# Side-chain substitutions in a minibinder against a glycosyl transferase domain

Target, a glycosyl transferase family 1 domain-containing protein from Acidobacteriota: MQREIGEIAGAVRFAAAHVRNLKLTVLGRNSQETEAEFLKQLHGAPVEIQVLGLLSNEEVVRTMSDCDVLLFVRGPISTRRSSAIAGIACGLPVIAAEGPETSSLIKDAGVAFYSPQKNGNLGEVLLHVLEDEHYRASLAQRSWIAQQRHFSWNVIAARYAEFLGKTV

Starting binder, 67 residues: GEEELTEEEEVRRTLAFRRRRRAERGRLAILVAEGIFTKSGDEEEEQRGLREFIPKARPYNLRKIRE

The predicted pose of the binder on its target:
């Protein structure tokens, strides 16, 4: 948790030096516990911070629809990373690390991979997504198409649910 | 029987809707989210929540762009 907060705050501070009017929105089970550390590490940065806690699904859809990019820094992205997949389902660009379980479905979605040795560190990738409206829109388009393939993520979930139903 | 919009047209309208809302707010929002479908942190509950979430994500935006 602390390492991830530091990584996020560092990237956001870097981007805020180049892009005006930024907001950091924090969702989830323990997000309210992270607020003090985000405020500390972003002290003096021109970034509005909004911590919302645990929201209903309807509220999550509205909140994600009002955001421009999701940062996923809790290890490599895979279909088991619920917040990253939810972001794709809402048509968001997602910044994440690639790993052995990163499927082709995810690679075709609007994911910008960060890698200090290859694609740039988190801050550099974030800045690129924020600065380049066309690139950002293309990532959003890819995520939206991935969602629209008759709920391609829903097809995966439905197969899993059907299997479990038949074994019960 | 599909009704009307192609995938490309739906994408175009959705992106236009988001661009308008962003222009109205005058800012870019960065999202961080973790553990969004369960209080307990149980992985199975989180995955169940994700499965229930996915079908709801698209209809909200489609209603907004069609009206």
């Amino acid at each position: 948790m602390q390492r991830e907060i530091g990584e996020i705050a560092g990237a956001v501070r870097f981007a805020a030096a180049h892009v005006r009017n930024l907001k950091l929105t924090v969702l989830g089970r323990n997000s309210q516990e992270t607020e003090a550390e985000f405020l500390k590490q972003l002290h003096g940065a021109p970034v509005e911070i909004q911590v919302l806690g645990l929201l209903s699904n309807e509220e999550v859809v509205r909140t994600m629809s009002d955001c421009d990019v999701l940062l996923f820094v809790r290890g490599p992205i895979s279909t088991r990373r619920s917040s990253a997949i939810a972001g794709i389902a809402c048509g968001l660009p997602v910044i994440a690390a690639e790993g052995p379980e990163t499927s082709s479905l995810i690679k075709d979605a609007g994911v910008a991979f960060y890698s200090p040795q290859k694609n740039g560190n988190l801050g550099e990738v974030l800045l690129h997504v924020l600065e380049d409206e066309h690139y950002r829109a293309s990532l959003a388009q890819r995520s939206w198409i991935a969602q629209q393939r008759h709920f391609s993520w829903n097809v995966i979930a439905a197969r899993y649910a059907e299997f479990l139903g038949k074994t019960v | 029987g599909e009704e009307e919009l192609t995938e490309e047209e739906e994408v175009r309208r959705t992106l236009a809707f988001r661009r308008r809302r962003r222009a109205e707010r005058g800012r870019l929002a960065i999202l961080v989210a973790e553990g969004i479908f369960t209080k307990s942190g149980d992985e199975e509950e989180e995955q169940r929540g994700l499965r229930e979430f996915i079908p709801k994500a698209r209809p909200y935006n489609l209603r907004k762009i069609r009206e």

The binder's single strand, residues 28 to 34, pairs with two target strands, one around Lys23 to Leu27 and the other around Val69 to Leu71. Its first helix lies along the target helix bearing Glu133 and Trp144, while its second covers target residues including Val61, Ala86 and Cys90.

All structures and binding outcomes here are computed predictions, and none comes from an assay. Each step makes substitutions in the parent, meaning the best binder so far, and is compared with it.

## The strand and its flanking helices

Step 1 changes Glu34 to Arg, Arg58 to His and Tyr60 to Phe. In the parent, Glu34 forms a salt bridge with target Arg74, Arg58 rests on target Trp144 and Gln148, and Tyr60 covers target Val61, Arg62 and Ser65. The predicted effect on binding is a probable impairment. Arg34 turns toward target Met1 and Thr34, His58 keeps only Trp144, and Phe60 makes no steady contact. Losses at any of these positions could contribute.

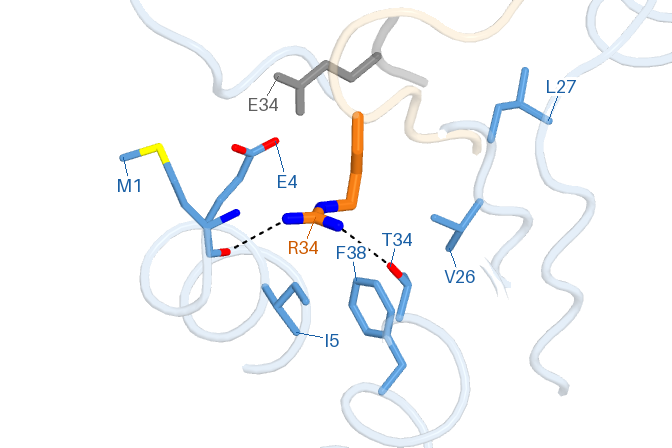
Glu34 to Arg near target Met1, Glu4 and Leu27, with the old side chain gray, the new one orange and target residues blue. Dashes in these pictures mark polar contacts in a single prediction; the text follows the consensus of the predictions, so the two can differ.

Step 2 changes Ile30 to Thr and Ile36 to Phe. Ile30 sits among target Val12, Leu24, Val69, Leu71, Leu126 and Leu130, and Ile36, in the loop after the strand, touches target Leu27 and Ser83. With these applied, predicted binding is greatly reduced. Phe36 reaches additional target residues, but Thr30 loses both the hydrophobic cluster and its backbone hydrogen bonds. A small polar side chain probably anchors the strand poorly here.

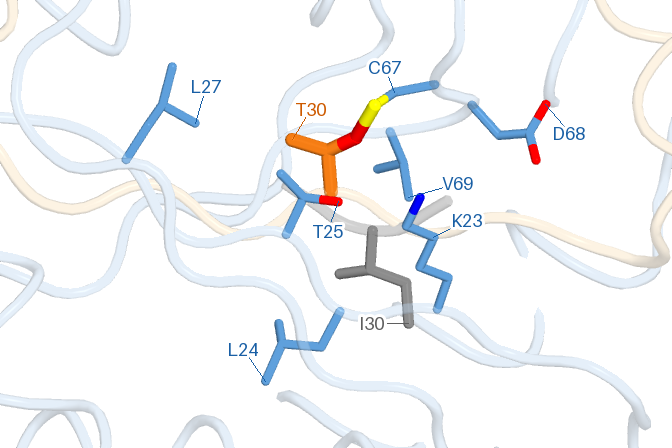
Ile30 to Thr, with target Lys23, Leu24, Thr25 and Val69.

Step 3 changes Arg19 to Lys and Arg21 to Glu in the first helix, where the arginines form salt bridges with target Glu133 and Asp66, respectively. Calculations indicate that the pair disfavors complex formation. Lys19 only grazes Glu133, and Glu21 has no steady partner. Losing these bridges to acidic target residues is the likely cost.

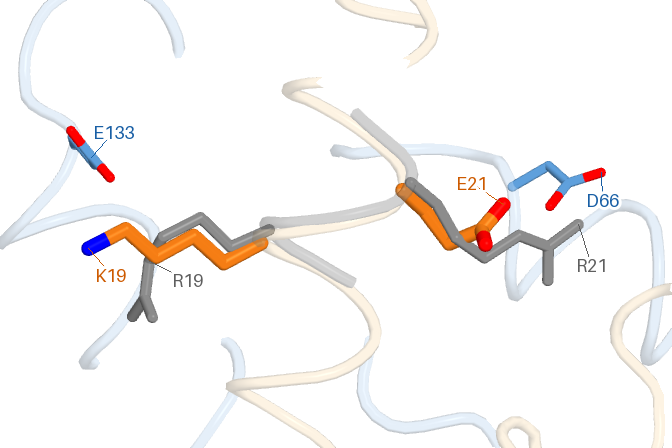
Arg19 to Lys and Arg21 to Glu, with target Glu133 and Asp66.

Step 4 changes Val11 to Thr, Phe53 to Asp and Tyr60 to Asn. Val11 touches target Gln141 and Trp144, Phe53 fills a patch around target Val60, Val61, Ala86 and Cys90, and Tyr60 also lies on Val61. The prediction flags a large affinity loss. Thr11 retains Trp144, but Asp53 and Asn60 disengage and the binder shifts position. Replacing aromatic rings with short polar groups probably leaves this largely nonpolar surface uncovered.

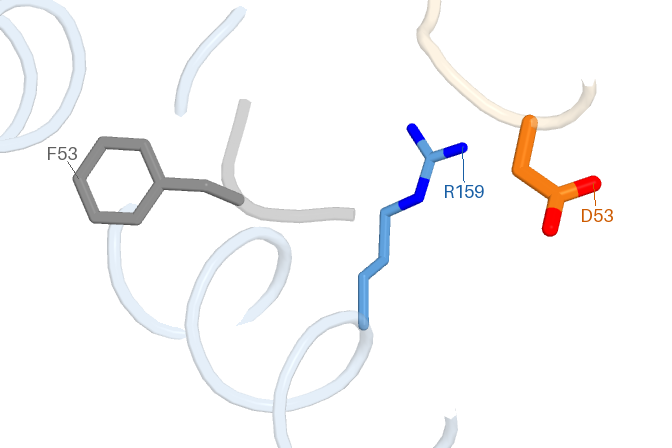
Phe53 to Asp near target Arg159, with the old binder superimposed on the new pose.

## Strand side chains and neighboring contacts

Step 5 changes Arg22 to Lys, Arg25 to Lys and Ala29 to Gln. Arg22 touches target Asp68, Arg25 touches target Asp66, and Ala29 pairs through its backbone with target Asp68 and Val69. The modelled result is a probable wash, so the parent stays. Gln29 preserves the pairing and adds hydrogen bonds to target Thr25 and Asp66, perhaps offsetting the sparser contacts of the lysines.

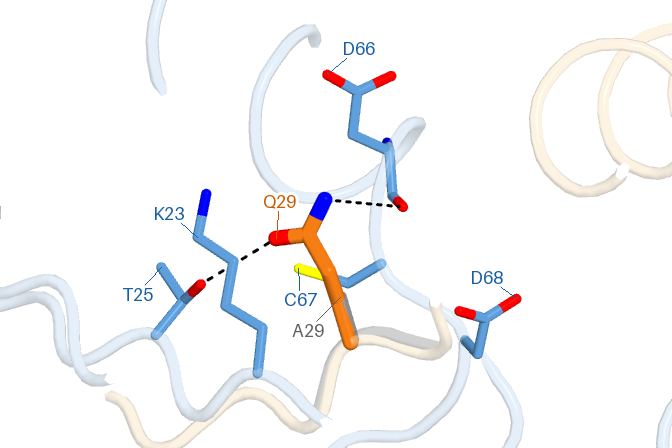
Ala29 to Gln, with target Lys23, Thr25, Asp66 and Asp68.

Step 6 changes Glu2 to Gln, Ile30 to Leu and Ala33 to Met. Glu2 has no steady contact, Ile30 occupies its hydrophobic cluster, and Ala33 touches target Leu27 and hydrogen-bonds through its backbone to target Ser83. Binding is presumably reduced in this variant. Leu30 takes over the contacts previously made by binder Leu31, and Met33 reaches target Met1, Ile8 and Arg74. The strand appears to slip by one residue, though the responsible substitution is unclear.

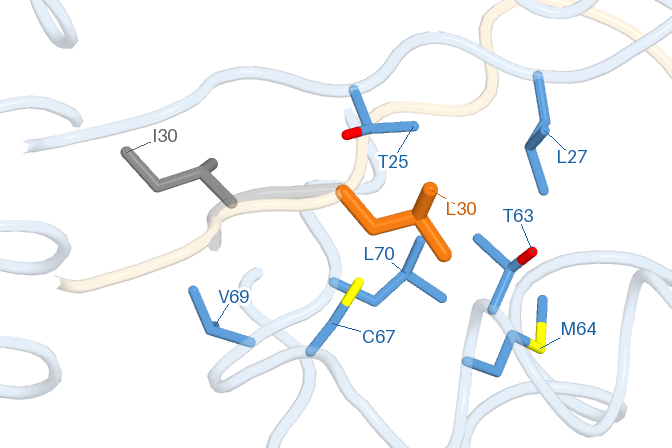
Ile30 to Leu, with target Thr25, Leu27, Met64 and Leu70.

Step 7 changes Glu2 to Gln, Thr14 to Phe and Glu34 to Lys. Glu2 is off the interface, Thr14 touches target Trp144, and Glu34 bridges to target Arg74 but lies near target Glu4. Calculations indicate that the set favors complex formation, and it becomes the parent. Phe14 spans target Gly91, Ala140 and Trp144, while Lys34 keeps its backbone bonds but faces a like charge in Arg74. Broader coverage by the ring is a plausible explanation, although no variant isolates it.

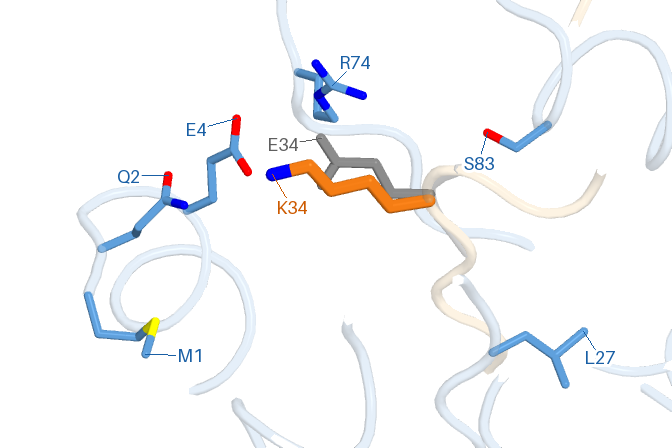
Glu34 to Lys, with target Glu4, Leu27 and Arg74.

Step 8 changes Ile30 to Val, Lys34 to Glu and Lys39 to Val. Ile30 is in its cluster, Lys34 adjoins target Arg74, and Lys39 touches target Leu54. The prediction flags little change in affinity, and the parent is retained. Val30 keeps the strand pairing and the cluster apart from target Val12, and Val39 still meets Leu54. Glu34 restores the salt bridge, suggesting that charge here is not decisive by itself.

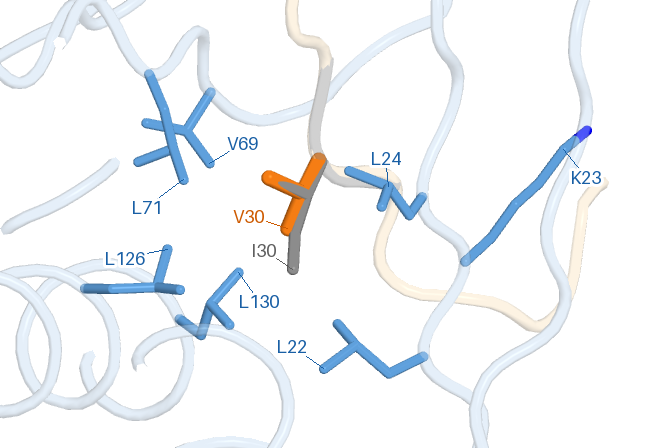
Ile30 to Val, with target Leu24, Val69, Leu71, Leu126 and Leu130.

Step 9 changes Leu31 to Val, Gly41 to Asp and Gln47 to Glu. Leu31 contacts target Thr25, Leu27, Met64, Cys67 and Leu70, Gly41 skims target Arg29, and Gln47 hydrogen-bonds to the backbone of target Arg80. The computed outcome is a probable impairment. Asp41 gains a salt bridge with Arg29, but Val31 falls short of Met64 and Glu47 loses its bond. These losses apparently outweigh the new bridge.

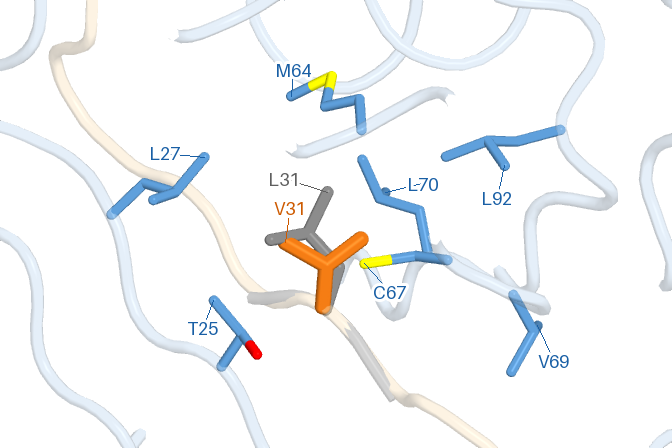
Leu31 to Val, with target Leu27, Met64, Cys67 and Leu70.

Step 10 changes Glu10 to Lys, Leu31 to Val and Glu46 to Phe. Glu10 leans on target Trp144, Leu31 reaches target Met64, and Glu46 hydrogen-bonds to target Ser82. With these applied, expected binding is sharply reduced. Lys10 keeps Trp144, Val31 again misses Met64, and Phe46 meets target Asn57, Ala86 and Trp153 as the binder shifts. A bulky ring replacing a polar contact may displace the second helix.

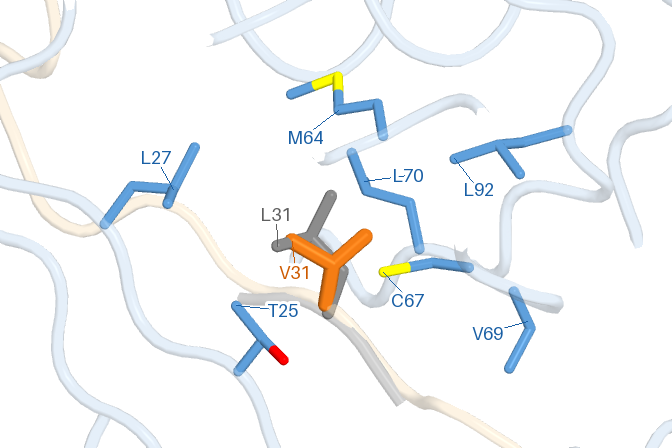
Leu31 to Val, with target Thr25, Leu27, Met64 and Leu70.

## The end of the strand and the helix faces

Step 11 changes Lys34 to Asp and Lys56 to Leu. Lys34 sits beside positively charged target Arg74, and Lys56 has no steady contact. Calculations indicate that the pair favors complex formation, and both are carried forward. Asp34 forms a salt bridge with Arg74, and Leu56 settles against target Asn57. Since glutamate also restores the bridge in step 8 without a net gain, the shorter acid or the new leucine contact may matter more than charge alone.

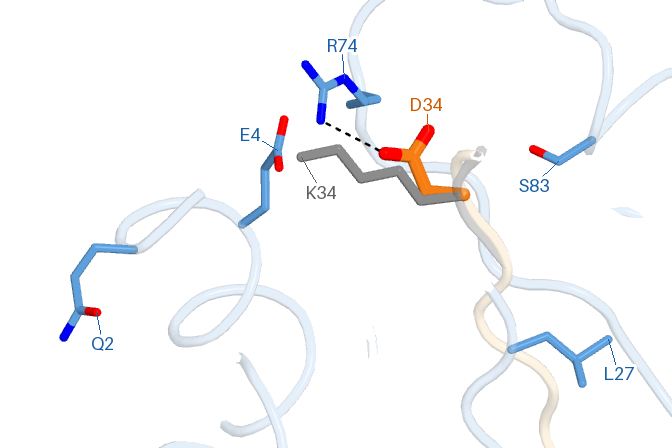
Lys34 to Asp, with target Glu4, Leu27 and Arg74.

Step 12 changes Glu7 to Tyr, Glu10 to Arg and Asp34 to Asn. Glu7 and Asp34 form salt bridges with target Arg149 and Arg74, respectively, and Glu10 touches target Trp144. The prediction flags a possible affinity loss. Tyr7 lies against target Trp144 and Ile145, Arg10 keeps Trp144, and Asn34 hydrogen-bonds to Arg74. These contacts seem insufficient to replace the lost charge pairs.

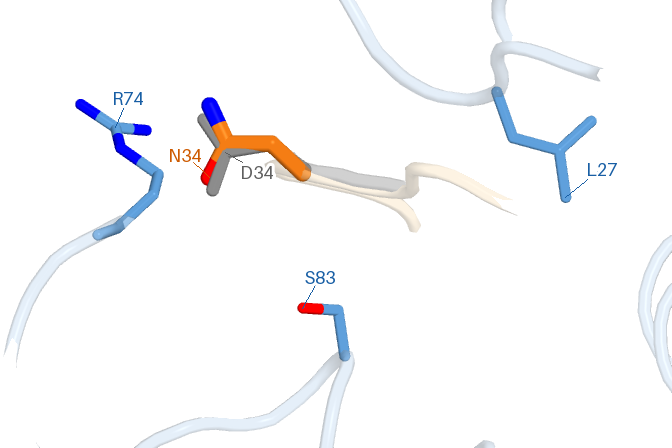
Asp34 to Asn, with target Leu27, Arg74 and Ser83.

Step 13 changes Glu46 to Met, Arg51 to Ser and Arg58 to Ala, all in the second helix. In this parent Glu46 engages target Arg29 and Ser82, Arg51 brushes target Trp153, and Arg58 rests on target Gln147. The predicted effect is a probable impairment. All the replacements make only marginal contact, so the helix likely loses support, including the salt bridge and hydrogen bond from Glu46.

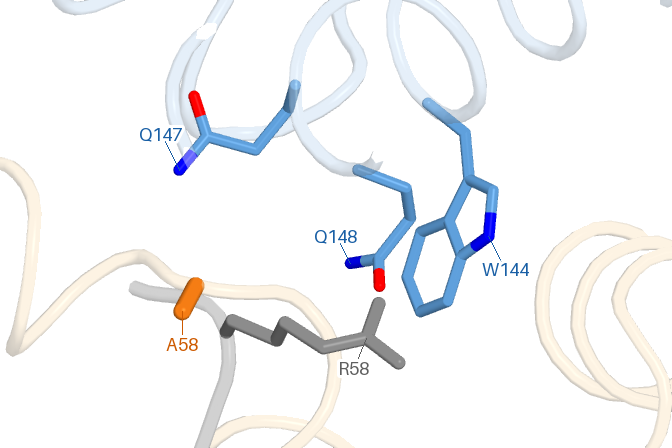
Arg58 to Ala, with target Trp144, Gln147 and Gln148.

## Hydrophobic surfaces and their polar margins

Step 14 changes Leu28 to Met and Ala57 to Asp. Leu28 begins the strand against target Leu22, Asp68 and Leu130, while Ala57 sits on target Ala89 and Cys90. With these applied, modelled binding is greatly reduced. Met28 retains the leucine's contacts and adds target Arg136, whereas Asp57 leaves its patch and only skims target Gln147. A charge on this close-fitting nonpolar surface is the likelier cause.

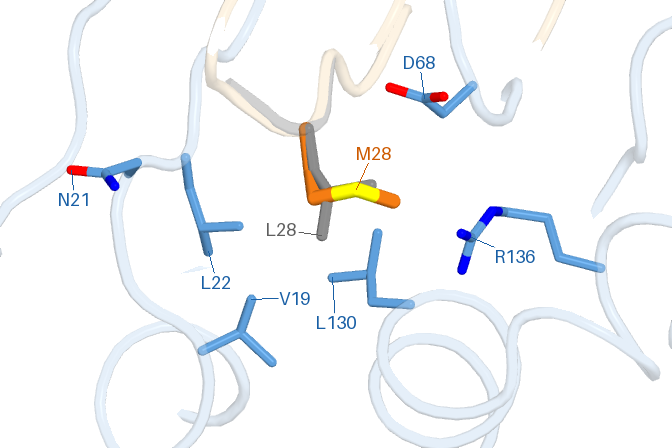
Leu28 to Met, with target Leu22, Asp68, Leu130 and Arg136.

Step 15 changes Ala29 to Glu, Ile30 to Phe and Glu43 to Tyr. Ala29 pairs with target Asp68 and Val69, Ile30 fills its cluster, and Glu43 forms a salt bridge with target Arg80. Calculations indicate that the set is neutral toward complex formation, and the parent stays. Glu29 loses the backbone bond to Val69, and Tyr43 hydrogen-bonds to Arg80. Phe30 keeps its pairing and trades target Leu126 and Leu130 for Leu22 and Lys23, suggesting that the cluster can accommodate a ring.

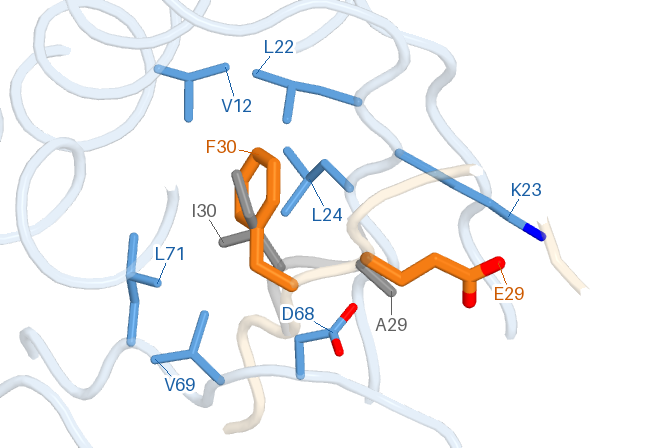
Ile30 to Phe and Ala29 to Glu, with target Val12, Leu22, Lys23, Asp68 and Leu71.

Step 16 changes Phe17 to Tyr, Ala57 to Pro and Asn61 to Leu. Phe17 grazes target Ser65, Ala57 covers target Ala89 and Cys90, and Asn61 hydrogen-bonds to Ser65 and touches target Trp144. The prediction flags a possible affinity gain, and this variant becomes the parent. Tyr17 remains peripheral, Pro57 adds target Val61, and Leu61 lies against Cys90 and Trp144. Fuller nonpolar coverage probably outweighs the lost hydrogen bond.

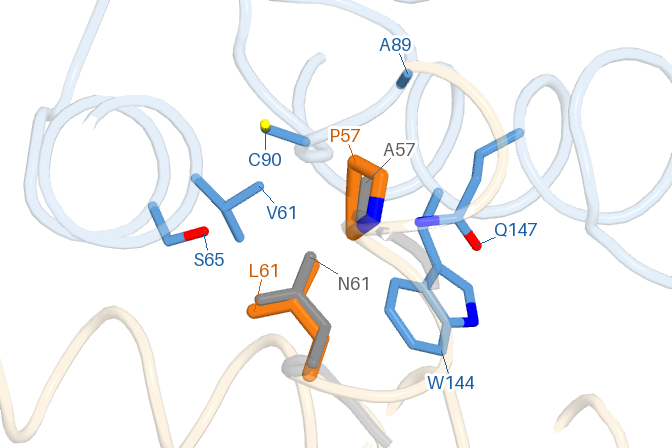
Ala57 to Pro and Asn61 to Leu, with target Val61, Ala89, Cys90 and Trp144.

Step 17 changes Leu15 to Phe, Arg19 to Glu and Arg21 to Trp. Leu15 contacts target Ala137 and Gln141, Arg19 now only brushes target Glu133, and Arg21 bridges to target Asp66. The computed outcome is a large impairment. Phe15 keeps the same partners, but Glu19 brings a negative charge near Glu133, and Trp21 touches Asp66 without a salt bridge. As in step 3, these acidic target residues appear to prefer arginine.

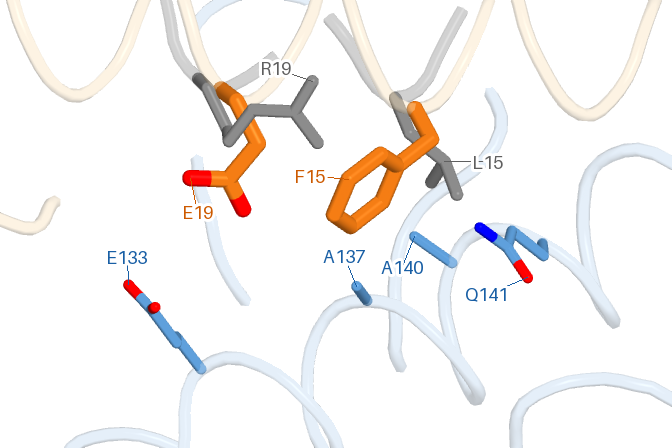
Leu15 to Phe and Arg19 to Glu, with target Glu133, Ala137, Ala140 and Gln141.

## What the target favors

The best design is that of step 16, with far better predicted binding than the start and a confidently modelled interface. Relative to the start, it carries Gln2, Phe14, Tyr17, Asp34, Leu56, Pro57 and Leu61.

Final binder: GQEELTEEEEVRRFLAYRRRRRAERGRLAILVADGIFTKSGDEEEEQRGLREFIPLPRPYLLRKIRE

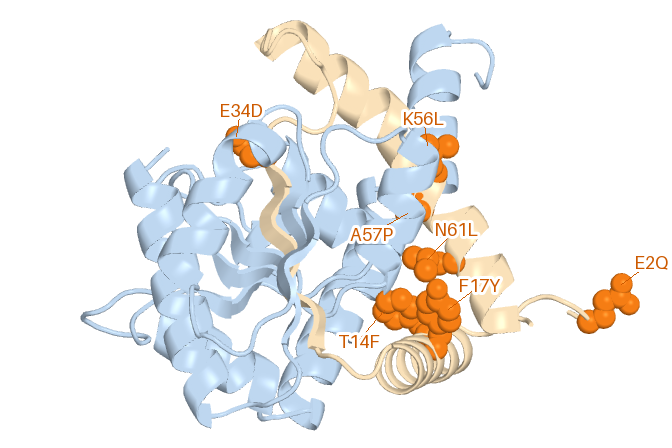
The final complex, with the target pale blue, the binder pale orange and side chains that differ from the start as orange spheres.

Because substitutions come in groups, preferences at single positions are inferences. The predictions favor a binder strand that keeps its register between the target's strands, with Leu31 long enough to reach target Met64. Binder position 30 suits isoleucine and tolerates valine or phenylalanine, while the variants with threonine or leucine lose the original pairing. Position 29 accepts longer polar side chains, and position 34 accommodates either charge, with aspartate facing target Arg74 in the best design.

On the helices, the predictions favor nonpolar coverage: binder Phe14 and Leu61 against target Trp144, and binder Phe53, Pro57 and Tyr60 across the surface around target Val61 and Cys90. At the margins they favor retaining binder Glu7 for target Arg149, binder Arg19 and Arg21 near target Glu133 and Asp66, and binder Glu46 and Gln47 for target Ser82 and Arg80. They argue against acids at binder positions 19, 21, 53 and 57, shortening Leu31, and exchanging Glu46 for a hydrophobic residue.